# Mutations in a minibinder against an MPN domain-containing protein

The target was an MPN domain-containing protein from the Terrabacteria group.

Target sequence: MIILPSDVLADMVDHARQAAPIEACGLLAGTGSTVERIYRLTNVERSPEHFSLDPREQFAAVKDARGRRLEILALYHSHPATPARMSAEDLRLAFTPGIRYVIVSLADPNRPVIKGFSVSNGQPVEEPVLIT

Starting binder: MKRRLEKRLEEIFEAYYEFAKEELKDISESALKEFKEKIEEKYEKFKEKLEKKNYEKMSPHELGMALPEFNFKLSEEFEDFLERKLRERRQ

This is the structural model for those sequences.
């Protein structure tokens, strides 16, 4: 389960809209299941179909989060033109069982779709995203 | 794809080493050397793991999903290392 404050949701959707047609990406930090802070990161691929986080930005975000006594809870990225979907093939090399994946779809730009996933036995498992 | 993966991993290693060097500059040169050896071991182990996964067919999307894990592991190792070194200085 991922508890997402409405201001963080709005920030993440804004990032996805501003970056489109390029995939946006970033990190969500907080405590337990509750997100408290968003880190917008640079997609160094600058691609509409895939992303790669800037490693310096990722290291800085992790350091900032720990200084605030927060944990990284999720990695997010956007799908500018496709549904918020995750497949087992997308996760073939994913090795972090404690991190959630959040996808923002702008396939309908007027109706952003947010989905959260965990990984179990190499398979994506959709998790509830509770907006607060 | 193998060359692209290896290049990406080298960029992450180099970026993290420079990050750690800045954070460790006030502790000691020997601490930096010790940490460099530790992350080089992690880099080689991670590369071996990916080779066993037959990454020849890895797409750029799969690479983007996998590399953050390596970065998180490096960050965790660094924070544990730094905490230990700071504790040693206080004694």

All structures and outcomes here were computed, and no affinity was measured.

## Trial 1: A15→E

Binder A15, in helix 1, lay against target P55 and R56. With A15→E, the design came out far behind the reference, the running best, and no reliable complex was predicted. A longer, charged side chain probably fitted poorly here, despite the nearby arginine.

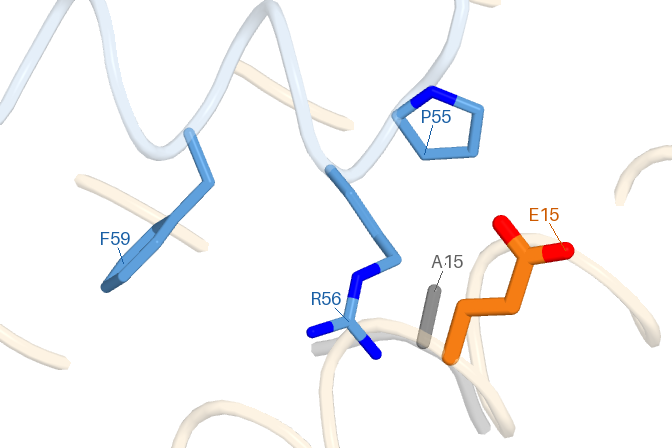
A15→E beside target P55, R56 and F59, with the old side chain gray, the new one orange and target residues blue. The close-ups each come from a single predicted structure, whose polar contacts are dashed; only those that persist from model to model count as bonds in the text.

## Trial 2: K49→W and A66→Q

K49 in binder helix 2 touched target F95, and A66 in helix 3 touched target L93. The modelled interaction became much weaker, with no dependable binding geometry. Either larger side chain may have crowded this hydrophobic target loop.

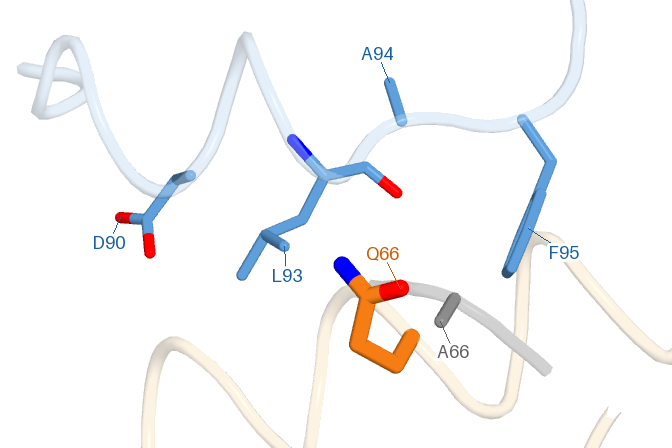
A66→Q with target D90, L93, A94 and F95.

## Trial 3: R8→H and N54→D

Binder R8, in helix 1, formed a salt bridge with target E45, while loop residue N54 only grazed target R92. The pair fell far behind in the prediction, and its placement was uncertain. Histidine, shorter and mostly neutral, may have failed to replace the salt bridge, although N54→D could also have contributed.

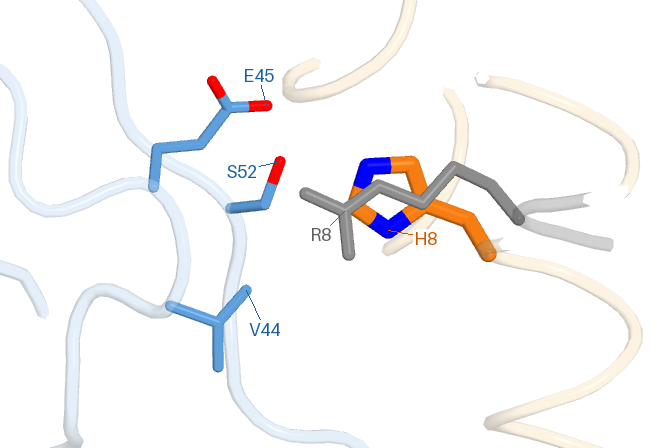
R8→H near target V44, E45 and S52.

## Trial 4: K53→A and A66→L

Binder K53, in helix 2, made a backbone hydrogen bond to target R92 and, like A66, touched target L93. Predicted binding weakened greatly, leaving no trustworthy model of the complex. Both enlargements of A66 had now accompanied large losses, suggesting limited room, though neither was tested alone.

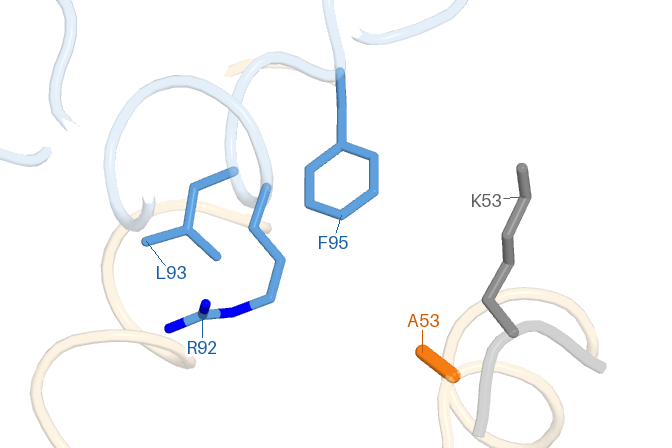
K53→A beside target R92, L93 and F95.

## Trial 5: P68→F

In binder helix 3, P68 rested on target L53 and L75, with a backbone hydrogen bond to target Q58. The mutant came out far ahead in the prediction and became the reference. F68 kept these contacts and also reached target L27 and I99. The ring probably filled a hydrophobic pocket more completely, and removing a mid-helix proline may have steadied the helix.

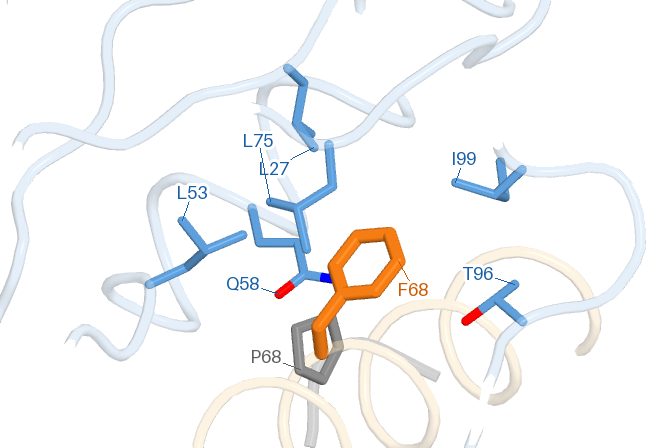
P68→F among target L27, L53, Q58, L75 and I99.

## Trial 6: R4→Y and H61→T

Binder R4, in helix 1, had no persistent contact. H61, early in helix 3, hydrogen-bonded to target E23 and the E49 backbone and touched target F51, H77, H79 and D90. The modelled interaction got weaker, so neither mutation was kept. Y4 hydrogen-bonded to target E45, while T61 retained only target D90. The contacts did not establish which change was responsible.

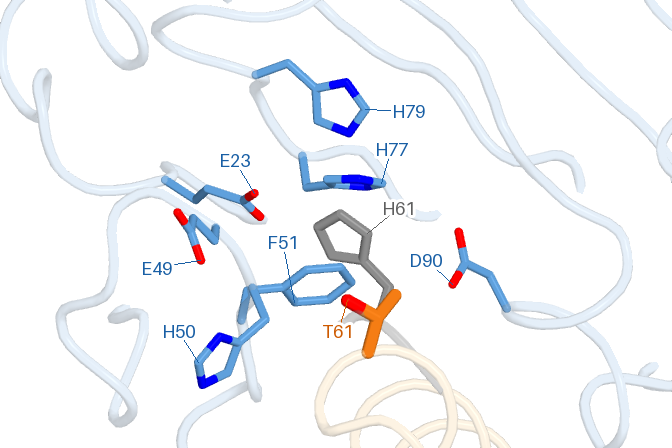
H61→T with target E23, E49, F51, H77, H79 and D90.

## Trial 7: A15→F, H61→Y and E69→I

Binder A15 touched target P55 and R56, H61 occupied the polar site by target E23, and E69 in helix 3 touched target A94. This variant finished behind the reference in the prediction. F15 traded target P55 for F59, Y61 hydrogen-bonded to target H77, and I69 stayed on target A94. Binder E23 lost its salt bridge to target K63, possibly because F15 shifted helix 1.

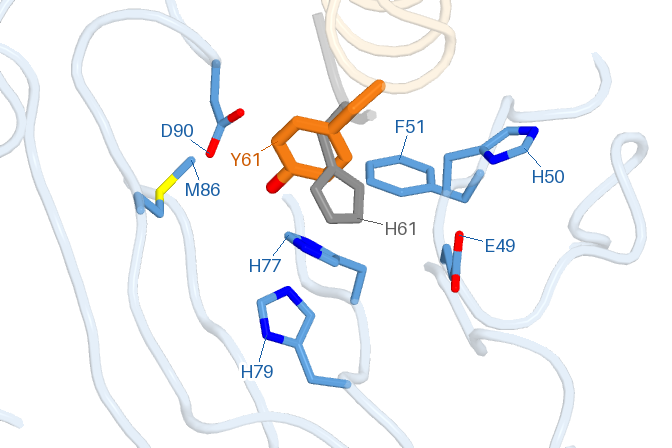
H61→Y near target H50, F51, H77 and D90.

## Trial 8: M65→I and S75→A

Within binder helix 3, M65 contacted target F51, M86 and Y101, and S75 contacted target V62. Predicted binding was essentially unchanged, and the reference stood. I65 exchanged target M86 for D90 and A75 stayed on target V62, so these similarly sized side chains apparently served about as well.

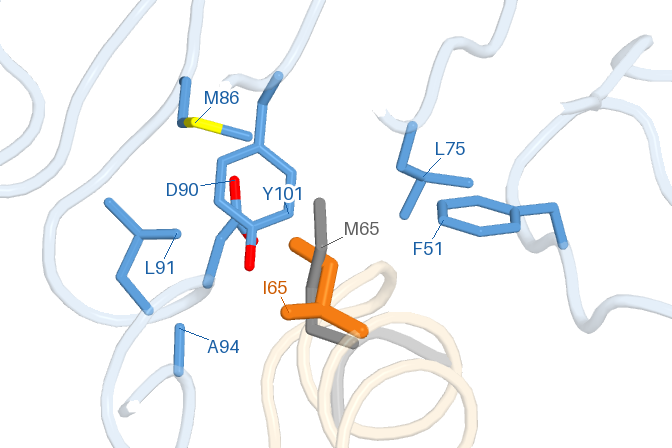
M65→I with target F51, M86, D90 and Y101.

## Trial 9: E62→P and N71→F

Binder E62, in helix 3, formed a salt bridge with target R92 and touched target D90 and L93; N71 lay on target F59. Together the mutations weakened the modelled interaction. P62 touched target E89 and L93, whereas F71 merely brushed target Q58. Lost packing against target F59 may explain part of the decline.

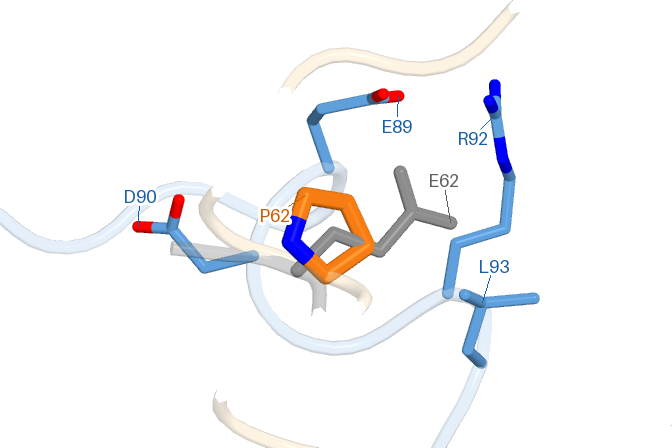
E62→P beside target E89, D90, R92 and L93.

## Trial 10: L50→F and K53→Q

L50 and K53 of binder helix 2 both leaned on target L93. The variant drew level in the prediction and was not adopted. F50 and Q53 preserved that contact, suggesting some latitude in side-chain chemistry here.

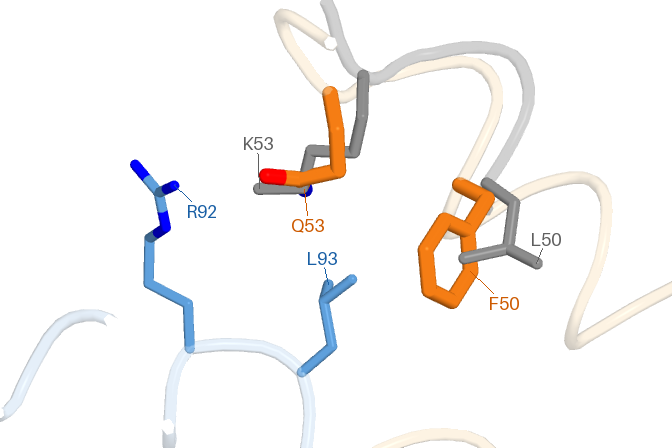
L50→F and K53→Q beside target R92 and L93.

## Trial 11: Y16→I, E62→S and F72→L

Binder Y16, in helix 1, touched target F59, and E62 paired with target R92. F72, in helix 3, contacted target V62, I72, T96 and I99. The modelled interaction got stronger, and all three mutations entered the reference. I16 stayed on target F59, S62 hydrogen-bonded to the target E89 backbone, and L72 kept only target I72. Removing a negative charge near target E89 and D90 may have helped, but no mutation was isolated.

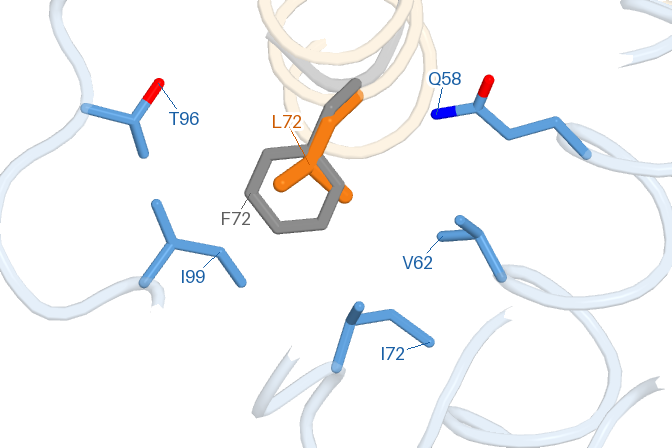
F72→L among target V62, I72, T96 and I99.

## Trial 12: N54→G, P60→Y and H61→Y

Binder N54 skimmed target R92, and P60, at the start of helix 3, skimmed target E49 and H50. H61 hydrogen-bonded to target E23 and the E49 backbone. The prediction scarcely moved, leaving the reference in place. G54 made no lasting contact, both tyrosines touched target H50, and Y61 hydrogen-bonded to target H77. Gains and losses may have cancelled.

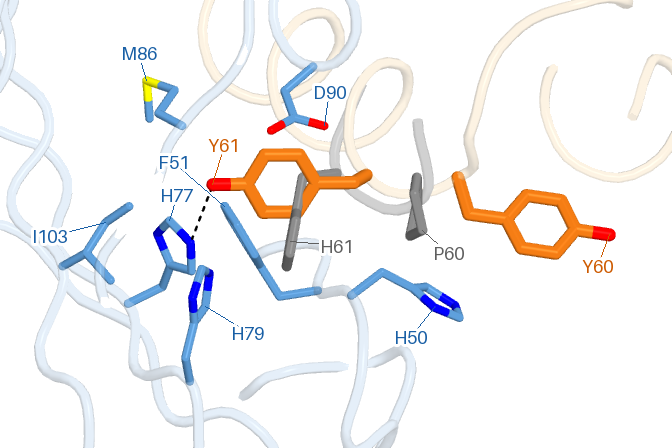
P60→Y and H61→Y with target H50, H77 and D90.

## Trial 13: R4→Y

In the current reference, binder R4 formed a salt bridge with target E45. Mutating it alone left the modelled interaction about as strong, and arginine was retained. Y4 packed against and hydrogen-bonded to target E45, plausibly compensating for the lost charge pair.

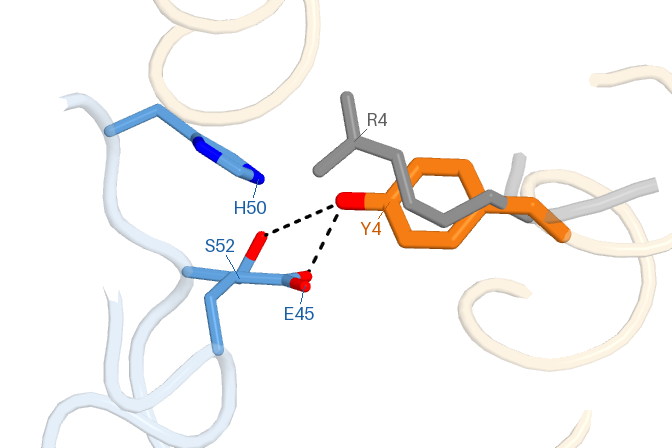
R4→Y near target E45, H50 and S52.

## Trial 14: H61→T and M65→I

Binder H61 still bonded to target E23 and the E49 backbone, while M65 touched target M86, D90 and Y101. The combination came out ahead in the prediction and was carried forward. T61 touched only target D90, and I65 only target Y101, but binder R4 gained hydrogen bonds to target S52 and the F51 backbone. The smaller pair may have let the binder settle differently. Neither mutation had brought a gain with its earlier partner, so context seemed to matter.

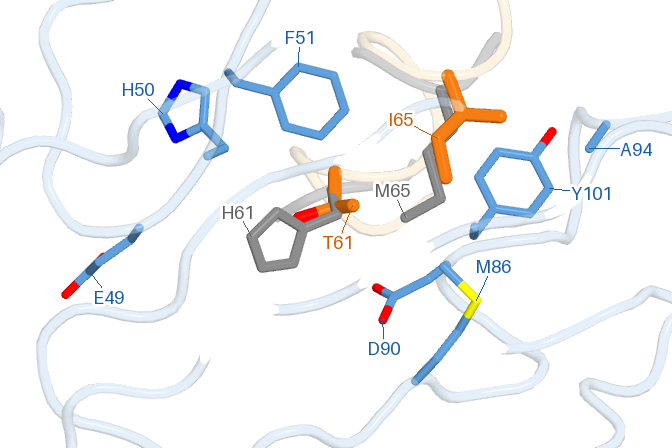
H61→T and M65→I with target E49, M86, D90 and Y101.

## Trial 15: P60→Y and E79→Y

Binder P60 touched target H50, and E79, farther along helix 3, formed a salt bridge with target R66. No clear change in predicted binding followed, and both mutations were set aside. Each tyrosine kept the same target partner; ring packing on target R66 may have substituted for the salt bridge.

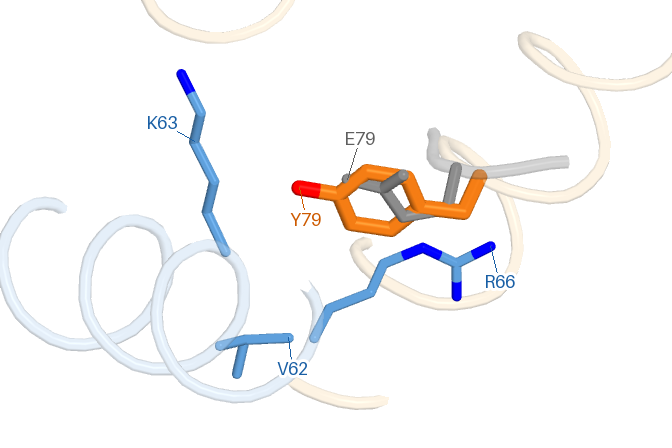
E79→Y beside target V62, K63 and R66.

## Trial 16: N71→L and S75→V

Binder N71 hydrogen-bonded to target Q58 and touched target F59, while S75 lay on target V62. The design dropped far behind in the prediction. L71 touched target P55 and Q58 without the hydrogen bond, and V75 added target F59. Both replacements of N71 had accompanied losses, suggesting a role for its small amide, though crowding by valine remained possible.

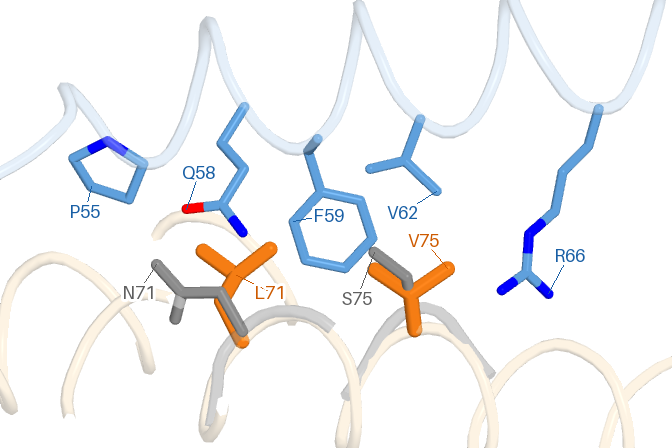
N71→L and S75→V with target P55, Q58, F59 and V62.

## Trial 17: R4→Y

Binder R4 now combined its salt bridge to target E45 with hydrogen bonds to target S52 and the F51 backbone. The modelled interaction weakened, and the reference was unchanged. Y4 bonded to target E45 and S52 but lost the charge pairing and the backbone bond. Arginine had probably become harder to replace since trial 13, as its network had grown.

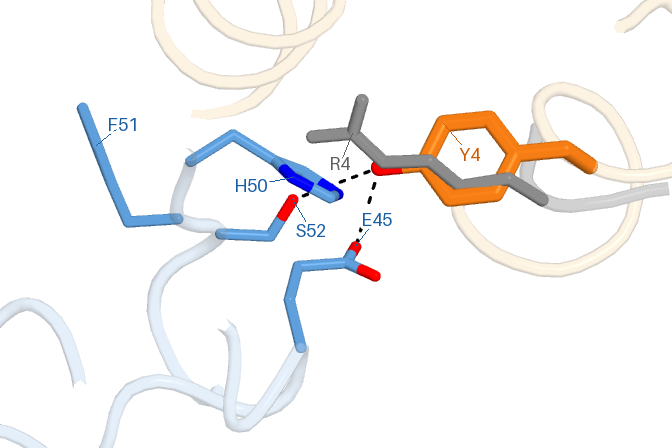
R4→Y with target E45, F51 and S52.

## Trial 18: M58→F and E79→Y

M58, in the binder loop before helix 3, lay on target R92 and L93, and E79 paired with target R66. This variant moved ahead in the prediction and became the reference. Both rings kept those target partners. Since E79→Y had brought no gain alongside P60→Y, improved packing by F58 was a plausible but unproven explanation.

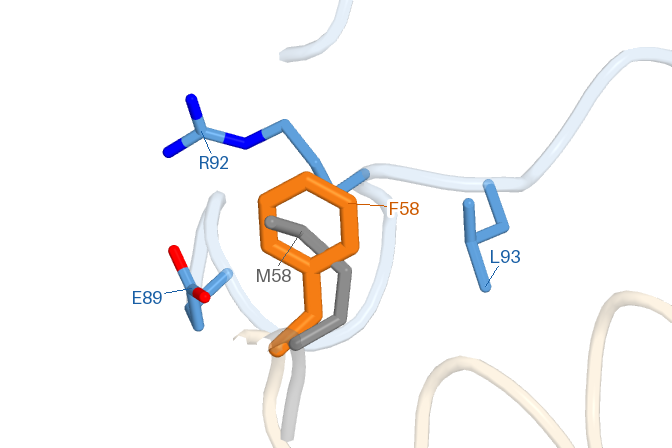
M58→F beside target E89, R92 and L93.

## Final design

The best design combined the mutations of trials 5, 11, 14 and 18. It came out far ahead of the start in the prediction, with a confidently modelled interface.

Final binder: MKRRLEKRLEEIFEAIYEFAKEELKDISESALKEFKEKIEEKYEKFKEKLEKKNYEKFSPTSLGIALFEFNLKLSEEFYDFLERKLRERRQ

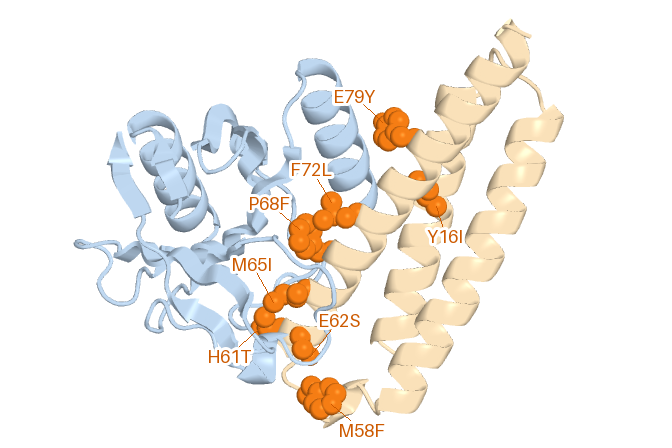
The final complex, with the target pale blue, the binder pale orange and side chains differing from the start as orange spheres.

## What the predictions favor

The clearest preference was for phenylalanine at binder position 68, in the pocket of target L27, L53, I72, L75 and I99. Nearby, the predictions favored, in combination, compact T61 and S62 by target D90, and aliphatic I65 and L72 against target Y101 and I72, respectively. Binder L50 and F58 covered target L93, while I16 and F19 covered target F59.

Polar contacts bordered this core: binder R4 and R8 with target E45, binder E23 with target K63, binder N71 with target Q58, and binder E69 with the target F95 and T96 backbone. Target R66 accepted either glutamate or tyrosine at binder position 79.

The predictions argued against glutamate at binder position 15 and against replacing a fully engaged R4 with tyrosine. More tentatively, since the evidence came from combined mutations, they disfavored enlarging A15 or A66, shortening R8, and making position 71 hydrophobic.